A binder for this site on the N-terminal domain of an Actinomycetes resolvase has to deal with greasy and charged groups at close quarters. Helices present methionine and isoleucine alongside arginine and acidic residues, while neighboring strands offer valines, a glutamate and backbone available for hydrogen bonding. The binder here is a nanobody of 112 residues.

The target sequence: MGLIHAWRMQRLVSDARTAFERGDLTFIAGFDIDTRRRVSMKQIRREIDLIINAVEPIGWECVSVEPFLASVKIDFLRQS

The starting nanobody: EVQLVESGGGLVQAGGSLRLSCVASGIISIKSELAWYRQPPGNERDWVATIWFALTAYADSVKGRFTVSRDNAKNTLYLQMNSLEPEDTATYYCWDDIRDIWGQGTLVTVSS

Modelled complex:
């Protein structure tokens, strides 16, 4: 099972679509890493790729991925 | 055609440090996973470290001693190697996953 539940992904895509249709210039996604559990970078990378692949087709472009406290922050800009 | 060129290798005593550079001849995508591999004499090429955006990962044998970083403006990948051991002796290669290209390597020799 990935780091993001399927229903959370559906909500994320819905939020990304809403932000795009609203005319937002940026969209920020992310998820928390359970620090009580050993999580490999491979698992983290896979979850990030799933998010990028779900959000970019709406009209966004991923421009940054960075660790942020116990979470991962993924920044998107509106494609021109 | 984009080429990768490693530099910074040489002879160093155990406990020493070296900084390797991998310079690309053209623009490397910000989405590229860039990695260092090494091939010890007479052995197969082993993964060392990877950087993708701001995320990094390391082989267990180098964790805490090596640091990978990139400078996107200079199309350059770096490997800072500290607390070097004789087992780190190898030819070090850089790799760009999107273009699937390798550099020609830089030799690091760690003497005891």
């Amino acid at each position: 099972m990935g780091l993001i539940h399927a229903w959370r992904m559906q909500r994320l895509v819905s939020d990304a679509r809403t932000a795009f249709e609203r005319g937002d210039l940026t969209f920020i996604a992310g998820f928390d890493i359970d620090t009580r559990r050993r999580v490999s970078m491979k698992q983290i990378r896979r979850e990030i790729d799933l998010i990028i692949n779900a959000v970019e087709p709406i009209g966004w472009e991923c421009v940054s991925v960075e660790p942020f406290l116990a979470s991962v922050k993924i920044d998107f800009l509106r494609q021109s | 055609e984009v080429q990768l060129v490693e530099s910074g290798g040489g002879l160093v005593q155990a406990g020493g440090s070296l900084r390797l550079s991998c310079v690309a001849s053209g623009i490397i995508s910000i989405k590229s996973e860039l990695a260092w591999y090494r091939q010890p004499p007479g052995n197969e090429r082993d993964w060392v470290a990877t950087i993708w955006f701001a995320l990094t990962a390391y082989a267990d044998s180098v964790k805490g001693r090596f640091t990978v970083s990139r400078d996107n403006a200079k199309n350059t990948l770096y490997l800072q190697m500290n607390s070097l051991e004789p087992e780190d002796t190898a030819t070090y290669y850089c790799w760009d996953d999107i273009r699937d290209i390798w550099g020609q390597g830089t030799l690091v020799t760690v003497s005891s």

Every structure and binding outcome below is computed, and nothing has been measured. Residues are numbered sequentially along each chain, not by an antibody scheme.

At the start, the nanobody's CDR1 sets Ile30 against target Val63, and its Lys31 and Glu33 form salt bridges with target Glu56 and Arg45, respectively. In CDR2, Trp52 rests on the target's helical Arg45, Ile48 and Ile52, while Phe53, Ala54 and Leu55 follow the strand from Cys62 to Pro67. Binder Leu55 and Ala57 also meet target Met41. Each mutant carries one or more swaps in the nanobody and is compared with the parent, the best design so far.

The predicted binding outlook for L55D is negative. Leu55 of the parent sits against target Met41, Val65 and Pro67, whereas the mutant cannot be placed reliably on the target. A carboxylate would probably pay heavily to shed its water among those nonpolar side chains.

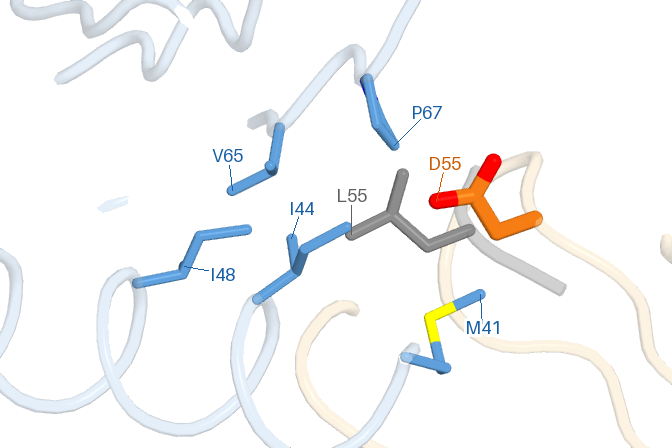
L55D is shown with the old side chain in gray, the new one in orange, and target residues, including Met41, Val65 and Pro67, in blue. The close-ups each come from a single predicted structure, whose polar contacts are dashed; only those that persist from model to model count as bonds in the text.

Given L55G, the mutant is expected to fall short of the parent in binding. Glycine adds no charge, yet no dependable binding geometry emerges. This suggests that leucine's nonpolar bulk is useful in itself, although glycine may also loosen the loop.

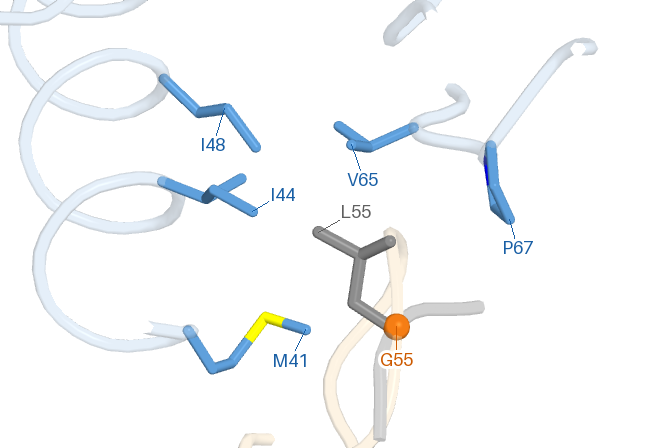
L55G is laid onto the parent's pose, near target Met41, Val65 and Pro67.

In silico, affinity declines with L55A and T56W together. Alanine shortens the side chain that reaches the nonpolar patch, and tryptophan replaces a threonine that only grazes target Met41. The mutant's placement is uncertain, and the effects of the two swaps cannot be separated.

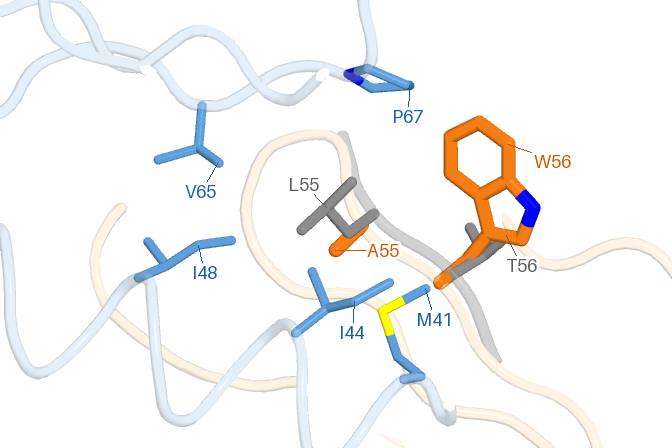
L55A and T56W are overlaid on the parent's pose, with target Met41, Val65 and Pro67.

Should K31R and F53M be made, recognition of the target is predicted to deteriorate. In the parent, Lys31 pairs with target Glu56 and Phe53 lies over Cys62, Ser64 and Val65. The swaps preserve positive charge and hydrophobicity but alter shape, and with no trustworthy model of the complex, the contacts cannot say which change matters.

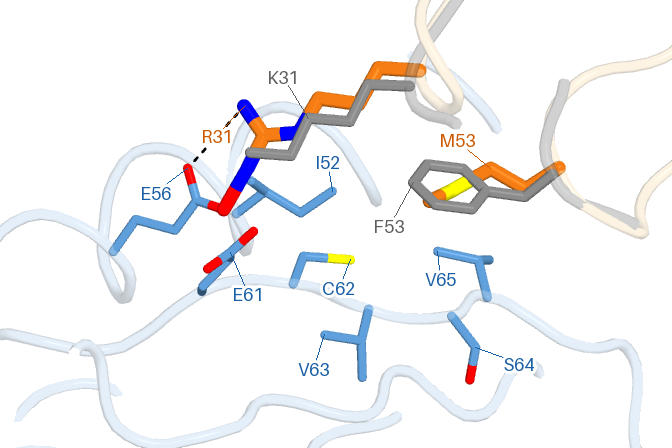
K31R and F53M appear with target Glu56 and the stretch from Glu61 to Val65.

For L55K, the computed outlook is unfavorable. Leucine's contacts with target Met41, Val65 and Pro67 give way to an ill-defined complex. Lysine has a long hydrocarbon stem, but its charged tip probably suits this patch poorly, as aspartate's does.

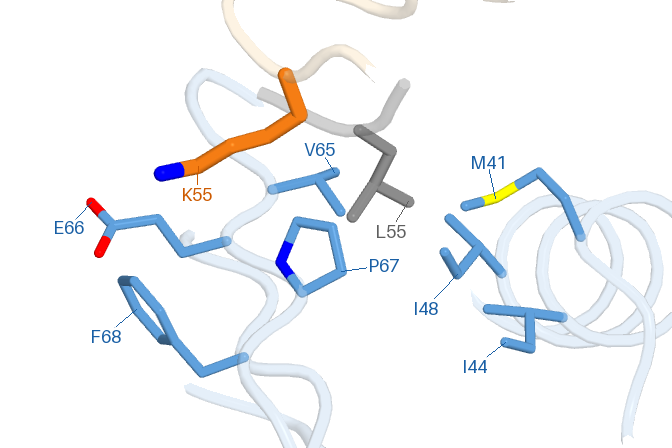
L55K is shown near target Met41, Val65, Glu66 and Pro67.

With T56L, the mutant is expected to bind about as well as the parent. Threonine and leucine both merely brush target Met41, so the added hydrophobicity seems to have little to work against. The starting design remains the parent.

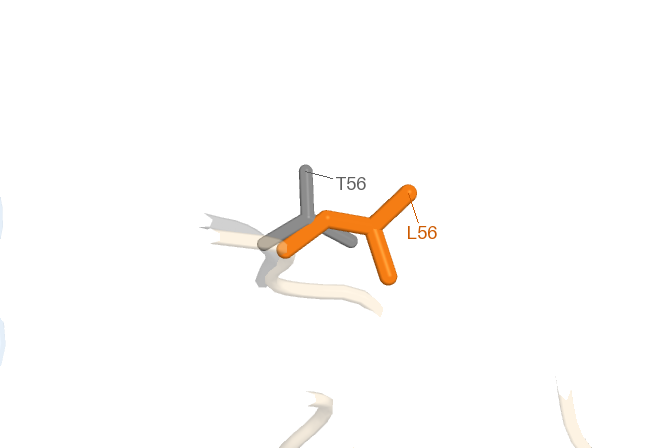
T56L is shown with no target residue close enough to be drawn.

The modelled affinity of W52F improves greatly over the parent. The smaller ring keeps target Arg45 and Ile48 but gives up Ile52, while binder Leu55 gains contact with target Glu66. Phenylalanine may fit the helix more comfortably and let CDR2 settle along the strand, so touching more residues is no guarantee of a better fit. This mutant becomes the parent.

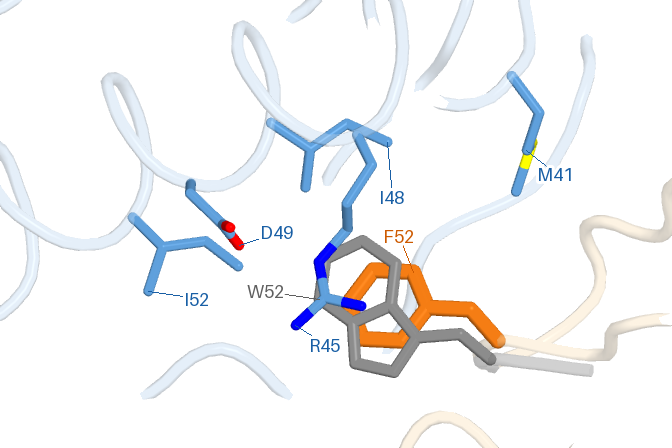
W52F is shown among target Met41, Arg45, Ile48, Asp49 and Ile52.

If D97G is made, predicted recognition deteriorates sharply. In the current parent, Asp97 of CDR3 forms a salt bridge with target Arg45, and glycine makes no lasting contact in its place. Binder Glu33 pairs with the same arginine in the parent, but apparently does not make Asp97 redundant.

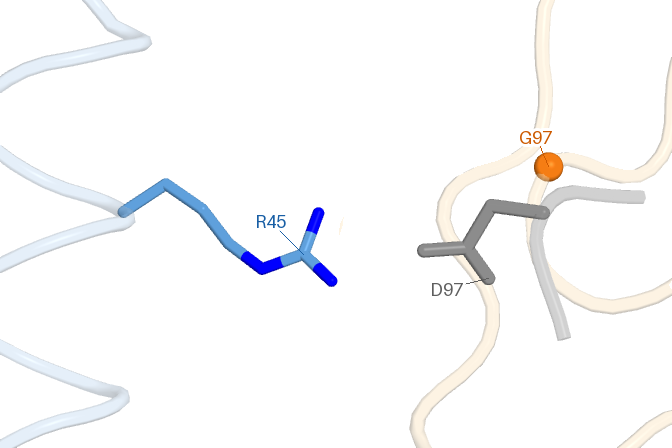
D97G is shown with target Arg45.

E33Y with F53M has a strongly negative predicted outlook. Tyrosine removes the charge that pairs with target Arg45, methionine removes the ring covering Cys62 through Val65, and the mutant finds no convincing position. The lost salt bridge is a plausible cause, though E33Y is not tested alone.

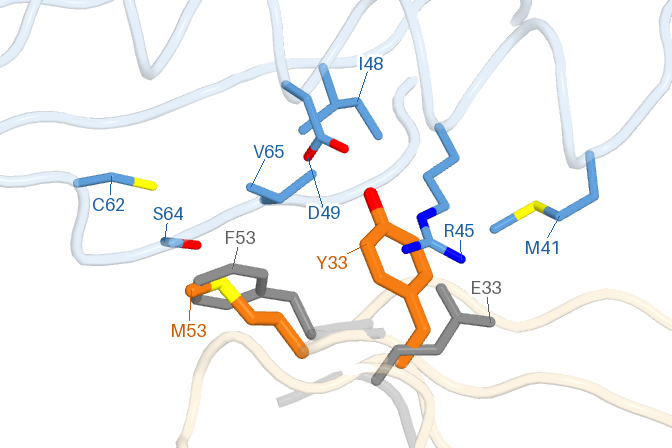
E33Y and F53M appear with target residues including Arg45, Cys62, Ser64 and Val65.

Given A54P and D97S, binding is expected to fall far short of the parent's. Binder Ala54 touches target Glu66 and shares a backbone hydrogen bond with Val65. Proline lacks an amide hydrogen and constrains the backbone, while serine cannot replace the salt bridge to target Arg45. Either could explain why the complex is no longer well defined.

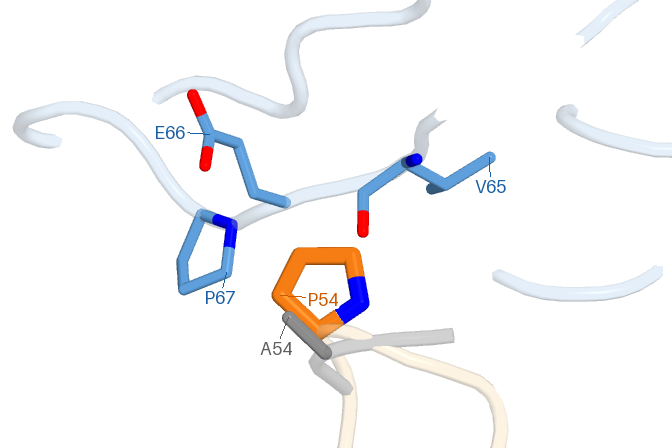
A54P is superimposed on the parent's pose, beside target Val65, Glu66 and Pro67.

Computed affinity drops steeply with F52L and F53Q. The parent's Phe52 leans on target Arg45 and Ile48, and its Phe53 covers the strand. Without these rings the nanobody has no reliable placement, perhaps because leucine offers less flat surface and glutamine is polar.

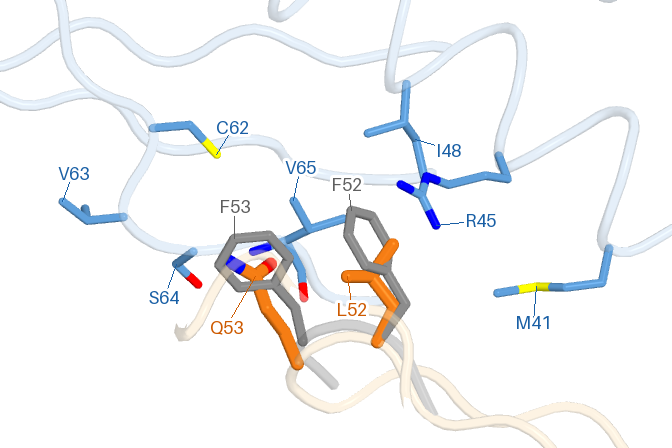
F52L and F53Q are laid onto the parent's pose, with target Arg45, Ile48 and Cys62 through Val65.

Should K31R and F53M be made in the parent that now carries Phe52, recognition is again predicted to worsen. This time the contacts can be read. Arg31 keeps the salt bridge to target Glu56, Met53 retains Cys62, Ser64 and Val65 but loses Val63, and binder Phe52 picks up Val65. Thinner coverage of the strand is a reasonable inference, although a cost from arginine cannot be excluded.

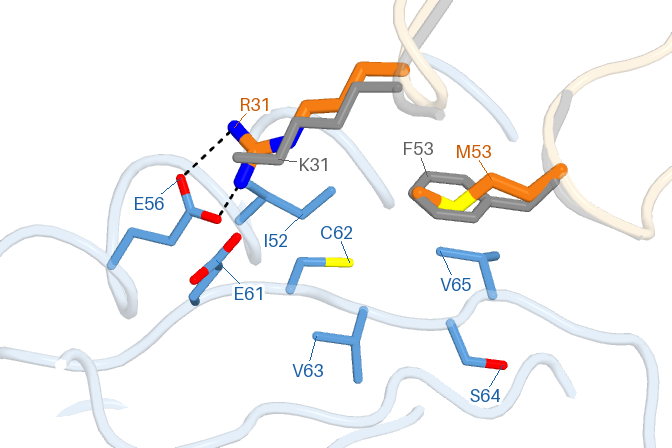
K31R and F53M are shown with target Ile52, Glu56 and Glu61 through Val65.

The modelled outlook for L55R is very poor. Leucine in this parent contacts target Met41, Val65, Glu66 and Pro67, while the arginine mutant has no clear binding mode. Even with a glutamate nearby, the position appears to prefer an uncharged side chain.

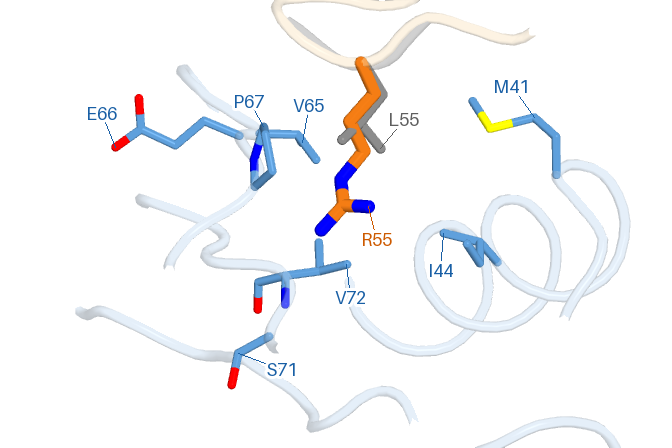
L55R is overlaid on the parent's pose, near target Met41, Val65, Glu66, Pro67 and Val72.

With F53P and L55I, the mutant is expected to bind far less well than the parent, and its position on the target is unresolved. Proline removes the ring over target Cys62 through Val65 and may distort the adjacent backbone pairing. Isoleucine stays nonpolar but branches closer to the backbone, and its own effect is unknown.

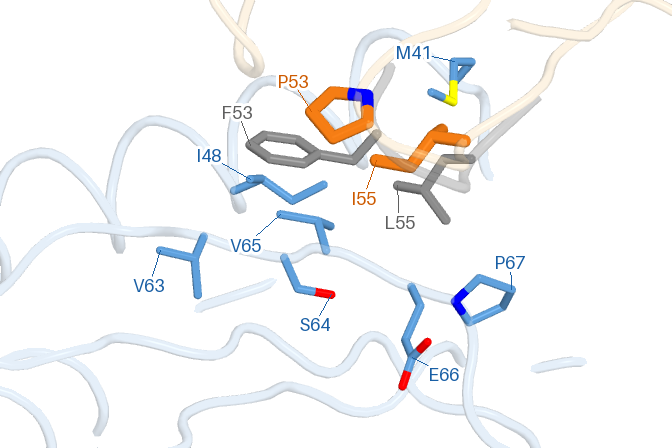
F53P and L55I are superimposed on the parent's pose, with target Met41 and Val63 through Pro67.

In silico, F53W with A54K improves affinity over the parent. Trp53 covers target Cys62 through Val65 with a broader ring. Lys54 keeps the backbone hydrogen bond to Val65 and the contact with Glu66, and adds a salt bridge to that glutamate. Together these seem to outweigh the loss of the bridge between binder Lys31 and target Glu56. Both swaps pass into the new parent.

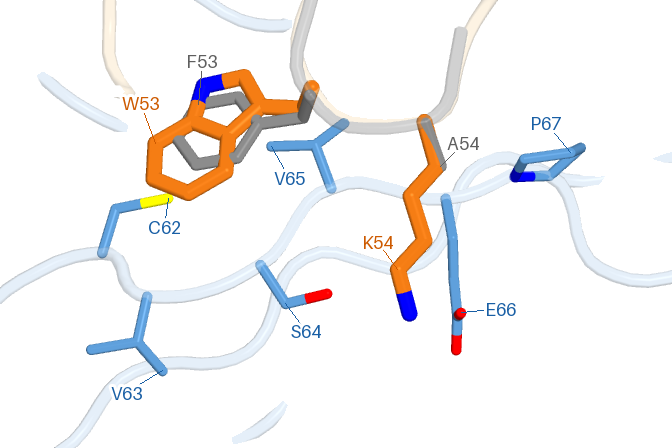
F53W and A54K are shown along target Cys62 through Pro67.

If K54L is made, recognition is predicted to weaken. Leucine preserves the backbone bond to target Val65 and still touches Glu66, but the salt bridge disappears, as does a contact that this parent's Phe52 makes with target Met41. Since Trp53 is unchanged, the comparison suggests that lysine contributes in its own right, probably through its charge. Lys54 stays.

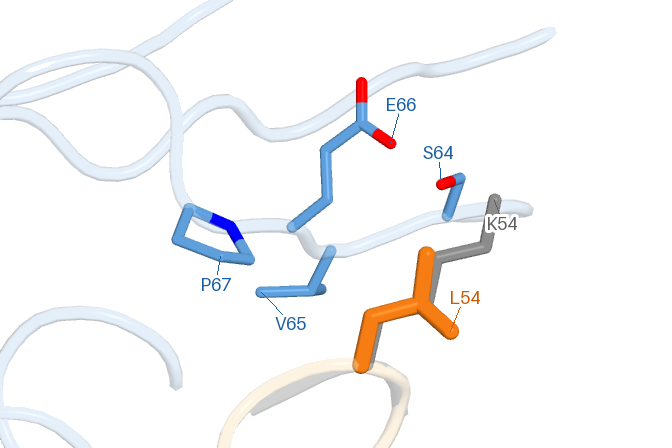
K54L is shown beside target Ser64, Val65, Glu66 and Pro67.

L55M with A57W has a positive predicted outlook. Met55 keeps target Val65, Glu66 and Pro67 and trades Met41 for Val72, while Trp57 holds Met41 and reaches Ile44. Target Met41 also loses binder Phe52 but gains Thr50 and the framework residue Trp47. The pair appears to enclose the nonpolar patch more fully, though neither swap can be credited alone. Both are kept.

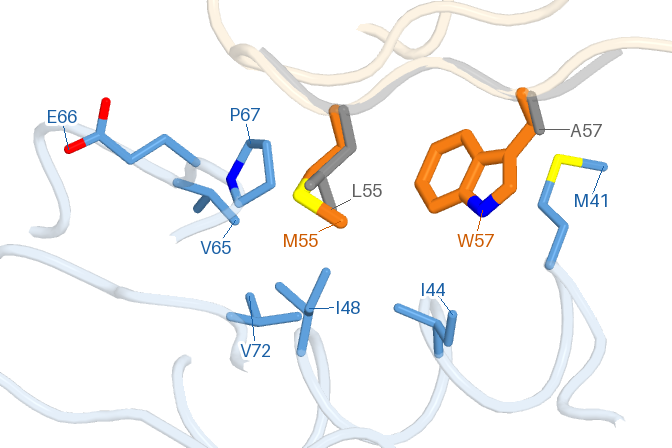
L55M and A57W appear with target residues including Met41, Ile44, Val65, Pro67 and Val72.

The best design overall carries W52F, F53W, A54K, L55M and A57W. It is predicted to bind far better than the starting nanobody, with moderate confidence in the modelled interface.

Its sequence: EVQLVESGGGLVQAGGSLRLSCVASGIISIKSELAWYRQPPGNERDWVATIFWKMTWYADSVKGRFTVSRDNAKNTLYLQMNSLEPEDTATYYCWDDIRDIWGQGTLVTVSS

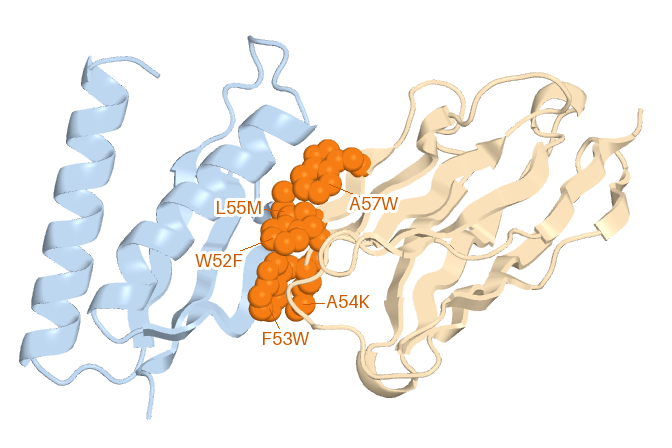
The whole final complex shows the target in pale blue, the binder in pale orange, and the side chains that differ from the start as orange spheres.

The predictions favor a binder whose CDR2 spans the target's helical face and strand. At binder position 52 they prefer phenylalanine to tryptophan against target Arg45 and Ile48. Along the strand they favor an aromatic ring at 53, a lysine at 54 that pairs with target Glu66 while its backbone bonds to Val65, and a sizeable nonpolar side chain at 55. Methionine there does well together with tryptophan at 57, which joins binder Trp47 and Thr50 around target Met41. They also favor acidic residues at binder positions 33 and 97 facing target Arg45, with the cleaner evidence for Asp97.

The predictions disfavor charged or very small residues at binder position 55, and loss of the charge at 54 or 97. On the evidence of paired swaps only, they also discourage proline at 53 or 54 and giving up the rings at 52 and 53. Position 56 accepts leucine with no evident gain, and the salt bridge from binder Lys31 appears expendable when the strand is well engaged.